The binder covers a mostly helical surface on an HPt domain-containing protein from Microlunatus. The patch runs from a proline-containing stretch near the N-terminus, along a helix lined with leucines and isoleucines, to a second helix where small residues sit beside a phenylalanine.

Target sequence: MSETESRSPESGPKEPISRLLATIAGQARRTNQVRIEQLRAALERAGEHGLDRAGWGVAERTAHQLAGSAGTFGFAGVSERARQLEHFFADTAGTTPDPERLTAARVALEEASAQLADDLQLDY

Starting binder: MDPEVRAQLDLIEKVLKNAENMEGDVLRTLVKSLGEIHRRYPGDISAPVKRLLEMAKRALRRWEAAQ

The binder has three helices. Its first two lie against the target's Ile17, Leu20, Leu21 and Ile24, and the turn between them meets the target's Thr72 and Phe73. All structures and binding effects here are computed estimates, with no experimental test behind them. Each mutant is built from the current lead and compared with it, beginning with the starting binder.

What do Q8L in helix 1 and I37M in helix 2 do?

Result: Predicted affinity is about the same, and the lead stays. Leu8 loses glutamine's hydrogen bond to the backbone of target Lys14 but still lies against target Ile17 and Leu21. Met37 keeps isoleucine's contacts and adds target Leu20. Extra nonpolar contact may offset the missing bond.

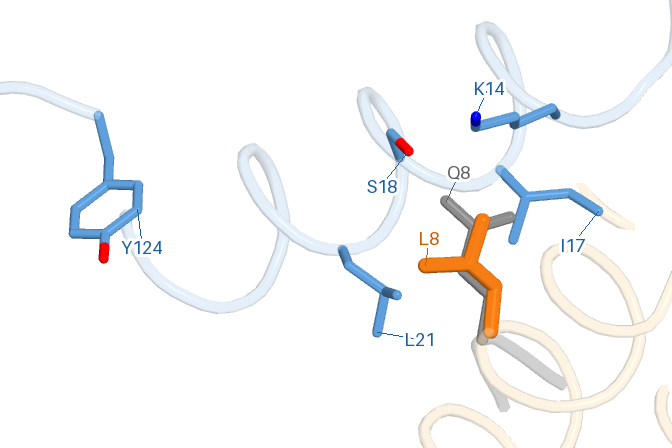
Q8L near target Lys14, Ile17 and Leu21, with the old side chain gray, the new one orange and target residues blue. Each close-up shows one of several predicted models, with close polar atoms joined by dashes; the discussion ignores those that don't recur across predictions.

How does the binder respond to V26N, L34W and R40K?

Result: It ranks worse. Asn26 puts a polar amide against target Ile24, where valine offers a hydrocarbon surface. The bulky Trp34 adds target Ile17 to its contact with Leu20, while position 40 makes no steady contact either way. Binder Met22 also loses target Ser69, Thr72 and Phe73, which may contribute.

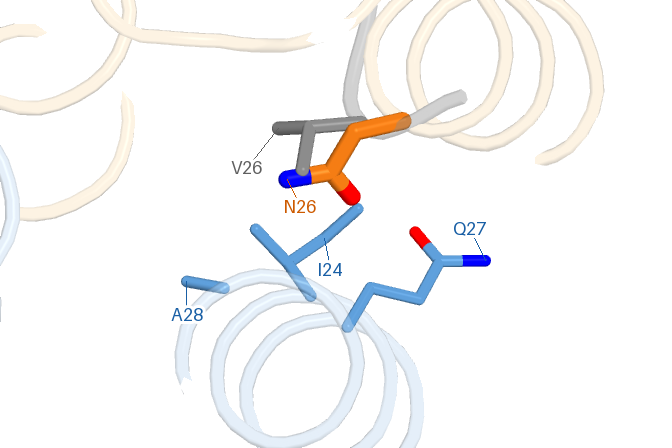
V26N with target Ile24, Gln27 and Ala28.

What happens with Q8E, E23L and D25L?

Result: Predicted binding is much weaker. Glu8 trades the backbone bond at target Lys14 for one to target Ser18 and brings a charge beside target Ile17 and Leu21, a plausible cost. Leu23 gives up the salt bridge to target Arg35, and Leu25 touches target Gln27 as aspartate does.

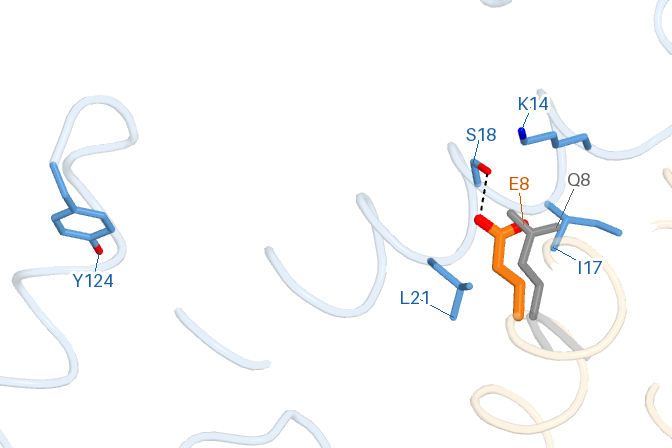
Q8E among target Lys14, Ile17, Ser18 and Leu21.

How does the pair M22I and T29L fare?

Result: Predicted affinity decreases. Binder Met22 reaches target Ser69, Thr72 and Phe73, whereas the shorter, branched isoleucine only grazes Phe73. Leu29 gains target Leu20 and Thr23 but cannot keep threonine's hydrogen bond to target Gln27. Either loss could matter.

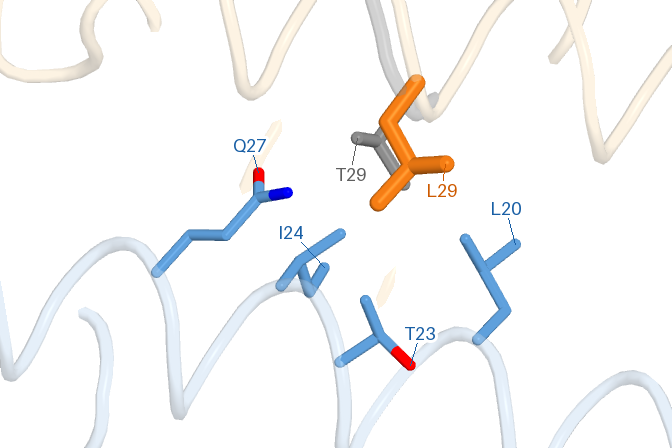
T29L with target Leu20, Thr23, Ile24 and Gln27.

What comes of E4R in helix 1 with E23M in the loop?

Result: This mutant ranks better and becomes the current lead. Arg4 replaces glutamate's salt bridge to target Lys14 with one to target Asp123 and hydrogen-bonds to the backbone of target Tyr124. That may outweigh having a like charge near Lys14. Met23 stays against target Thr31, so the design improves even without the bridge to target Arg35.

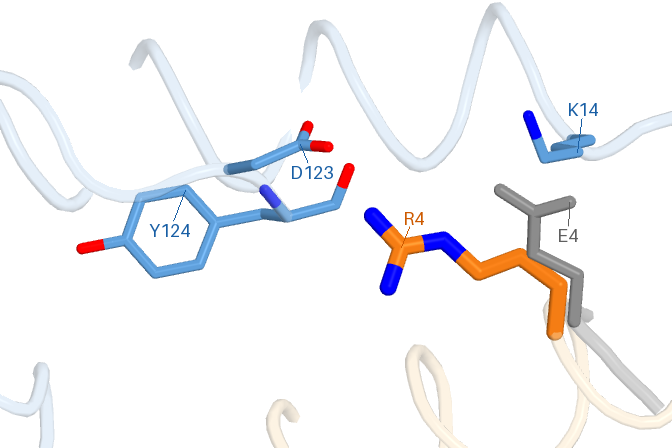
E4R with target Lys14, Asp123 and Tyr124.

What is the effect of I12T, N21F and M22F?

Result: Predicted affinity increases, and these changes are carried forward too. Binder Phe22 keeps target Thr72 and Phe73 and adds Ala28 and Ser69, a setting that should suit a broad, nonpolar ring. Phe21 retains the backbone bond to target Arg35 and extends to target His64, while Thr12 mostly withdraws from target Leu21. Binder Lys14 gains a bond to the backbone of target Thr72, although Arg4 loses its two new links.

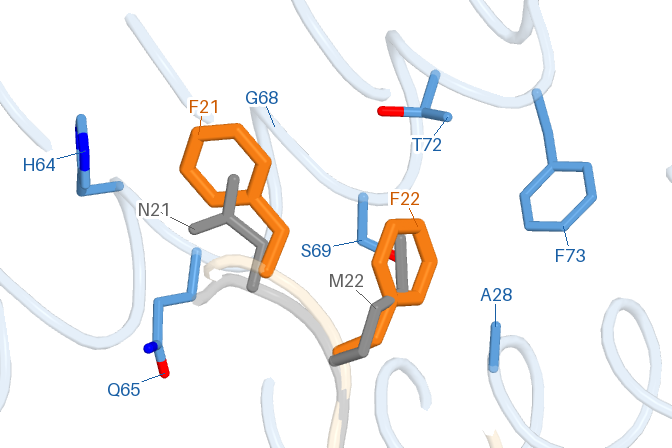
N21F and M22F with target Ala28, His64, Ser69, Thr72 and Phe73.

Where do Q8V, K14L and V26N take the design?

Result: It ranks far worse. Val8 no longer reaches target Lys14, and binder Leu14 loses the bond to the backbone of target Thr72. Asn26 leaves target Ile24 for Gln27. Two hydrogen bonds and a nonpolar contact vanish together, so the cost cannot be assigned to one change.

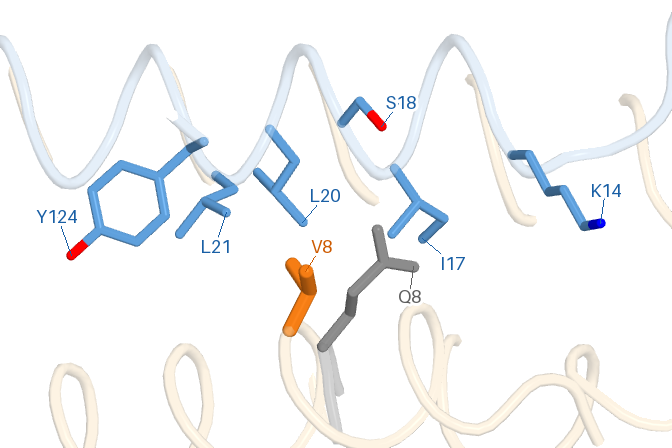
Q8V with target Lys14, Ile17 and Leu21.

What about V15L, D25N and Y41F?

Result: Predicted binding is weaker. Leu15 and Asn25 keep the same target neighbors as before. Phe41 still rests on target Gly12, Pro13 and Pro16 but lacks the hydroxyl that can bond to the Gly12 backbone. That bond is the visible loss, though leucine may also fit less well than valine.

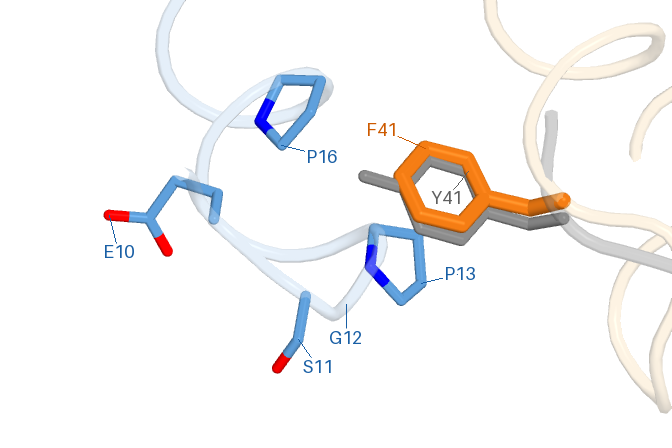
Y41F with target Gly12, Pro13 and Pro16.

How do F22R and I37K play out?

Result: The mutant ranks much worse, and its position on the target is too uncertain to describe contacts. In the lead, Phe22 meets target Phe73, and Ile37 lies on target Pro16 and Ile17. Placing positive charges at both nonpolar sites is probably costly.

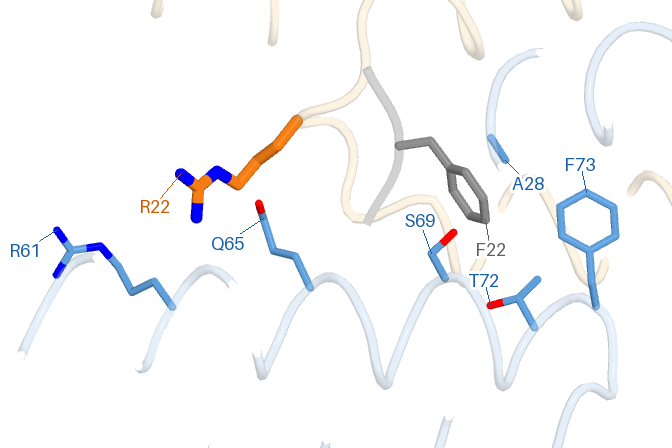
F22R near target Ala28, Ser69, Thr72 and Phe73, with the mutant laid onto the lead's pose.

What follows from T12I and F21N, which restore two starting residues?

Result: Predicted affinity holds about steady, and the lead is kept. Ile12 regains target Leu21, while Asn21 loses target His64 but keeps the backbone bond to target Arg35. This mutant differs from the previous lead only by M22F, so Phe22 likely accounts for most of the earlier three-change gain.

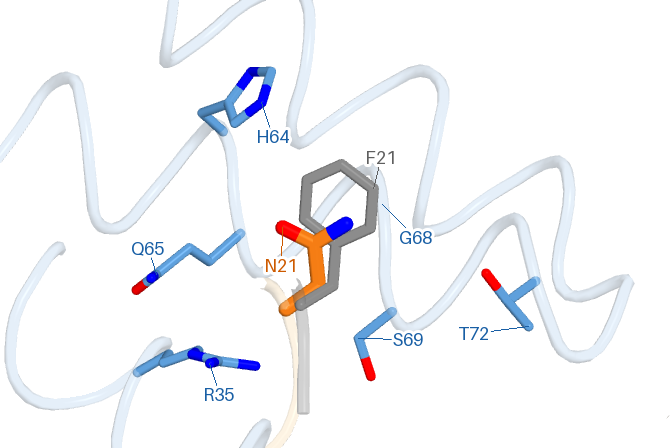
F21N with target Arg35, His64, Gln65, Gly68 and Ser69.

What do V15P, F22Y and R40K do together?

Result: Predicted affinity decreases sharply, and no reliable bound arrangement emerges. Proline could distort helix 1 just where Val15 meets target Ile24, Thr72 and Phe73. Tyr22 adds a hydroxyl that may be hard to accommodate, while the replaced Arg40 only brushes target Glu10.

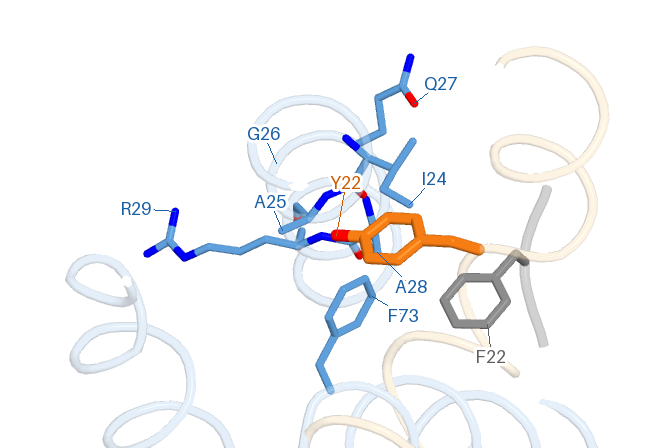
F22Y near target Ile24, Ala28 and Phe73, with the mutant superimposed on the lead's pose.

How does a mutant with L11R, K14R and V26I compare?

Result: It ranks worse. Arg11 keeps leucine's neighbors, target Leu21 and Tyr124, but brings a charge to a largely nonpolar spot. Binder Arg14 scarcely meets target Thr72 and loses the backbone bond. Ile26 adds target Gln27 and Ala28, apparently without making up the difference.

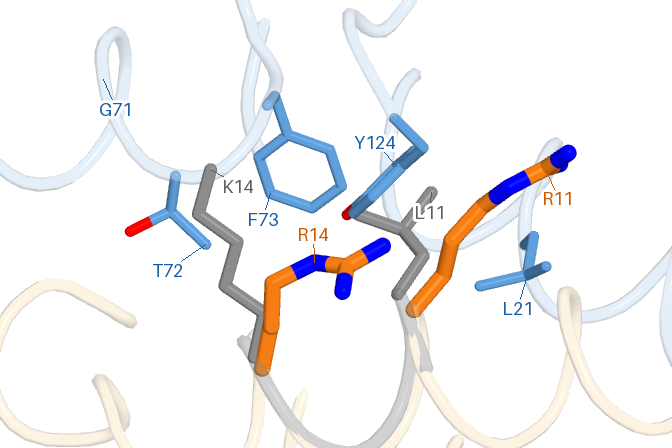
L11R and K14R with target Leu21, Thr72 and Tyr124.

What is the outcome of E20S with R40K?

Result: Predicted binding is essentially unchanged, so the lead stands. Ser20 loses a backbone bond to target Gln65, Lys40 has no lasting contact, and Arg4 recovers its links to target Asp123 and Tyr124. Both changed sites look peripheral, suggesting that R40K contributes little to the earlier declines.

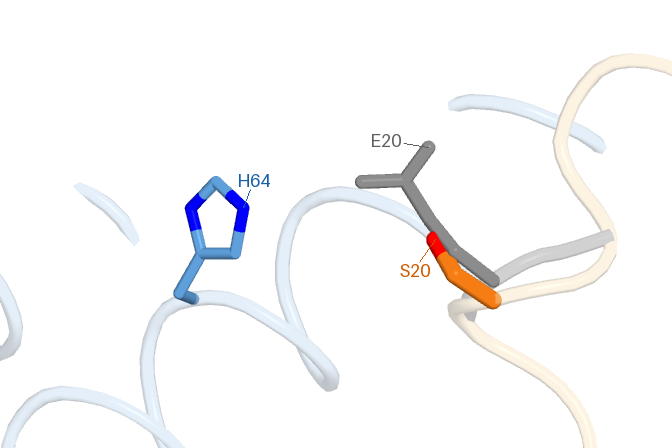
E20S beside target His64.

What happens when V15M, F21Y and Y41W are combined?

Result: Predicted affinity decreases. Met15 adds target Leu21, Tyr21 loses target Gln65, and Trp41 reaches target Glu10 but loses the bond to the backbone of target Gly12. As in the Phe41 mutant, that bond disappears while position 15 grows, leaving the two explanations entangled.

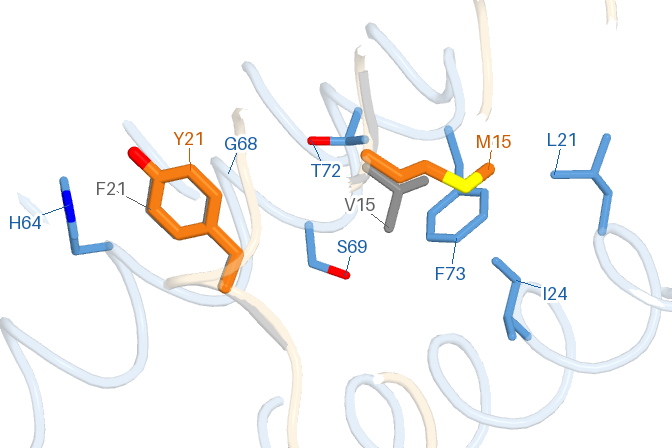
F21Y and V15M with target Leu21, Ile24, His64 and Phe73.

How do D25W in helix 2 and I45S in helix 3 perform?

Result: The pair ranks worse. Trp25 keeps target Gln27 and reaches Ile24, but binder Val15 and Thr29 both lose Ile24, hinting that the large ring disturbs the fit. Ser45 still touches target Pro13, with less nonpolar surface than isoleucine.

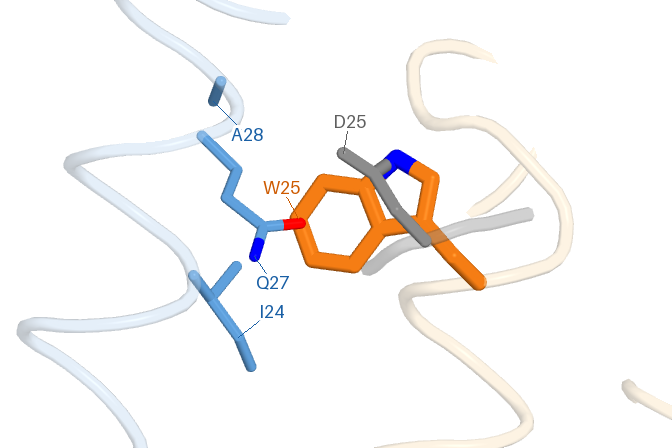
D25W with target Ile24, Gln27 and Ala28.

What do R4T, F22Q and R40K bring?

Result: Binding is predicted to be weaker. Thr4 still touches target Lys14 without the like charge, and Lys40 makes no steady contact. Gln22 hydrogen-bonds to target Ser69 but gives up the ring's contacts with target Ala28, Thr72 and Phe73. One polar bond seems a poor substitute for that packing.

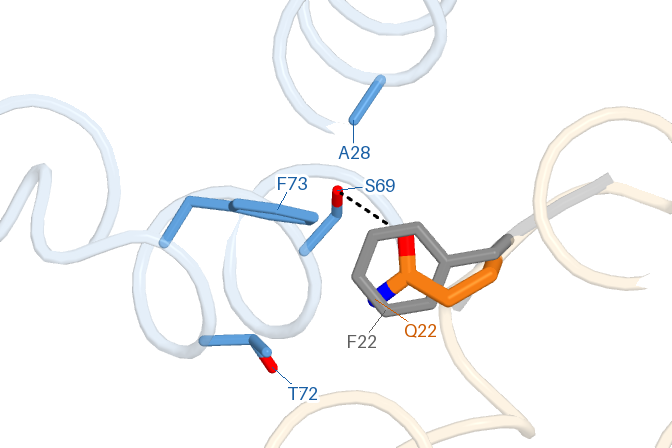
F22Q with target Ala28, Ser69, Thr72 and Phe73.

And what of F21L, V26T and Y41P?

Result: This mutant ranks worse. Binder Leu21 loses target His64 and Ser69, while Thr26 keeps target Ile24 and bonds to Gln27. Pro41 gives up all of tyrosine's contacts with target Gly12, Pro13 and Pro16. Since position 21 tolerates asparagine, the loss at 41 is the likelier cause.

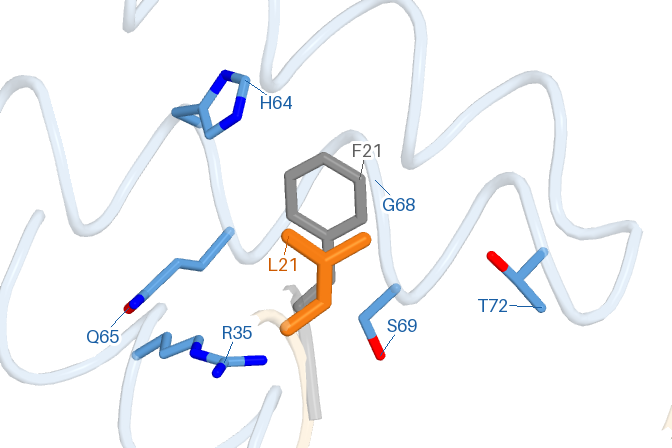
F21L with target Arg35, His64, Gln65, Gly68 and Ser69.

The best design overall carries E4R, I12T, N21F, M22F and E23M. It ranks far better than the start, and its interface is modeled with confidence.

Final binder: MDPRVRAQLDLTEKVLKNAEFFMGDVLRTLVKSLGEIHRRYPGDISAPVKRLLEMAKRALRRWEAAQ

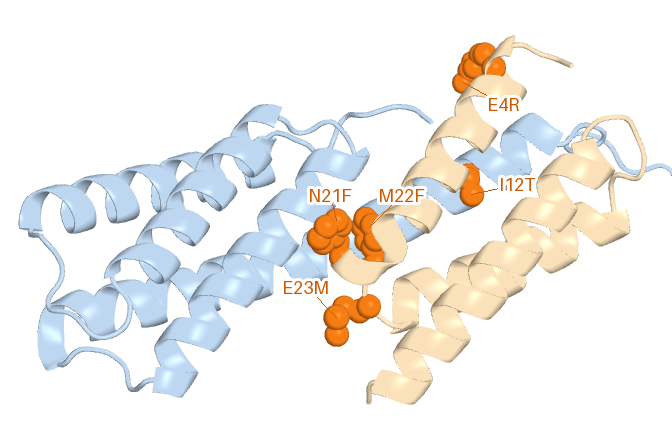
The final complex, with the target pale blue, the binder pale orange and side chains that differ from the start as orange spheres.

The predictions favor a binder that covers the target's Ile17, Leu20, Leu21 and Ile24 with nonpolar side chains, here Leu11, Val15, Val26, Leu30, Leu34 and Ile37. The best-supported preference is phenylalanine at binder position 22, against target Ala28, Ser69, Thr72 and Phe73. Tyr41 appears to anchor the other end, with its ring on the target's prolines and a bond to the target's Gly12 backbone. Binder Gln8, Lys14 and Thr29 add hydrogen bonds, though leucine can stand in at 8 alongside I37M. Arg4 and Met23 are favored as a pair, and positions 12, 20, 21 and 40 allow some variety.

The predictions argue against charges on the nonpolar face, polar replacements for Phe22, proline within helix 1, and extra bulk at 15, 25 or 34. Each of these warnings comes from mutants with several changes, so the overall pattern is firmer than any single verdict.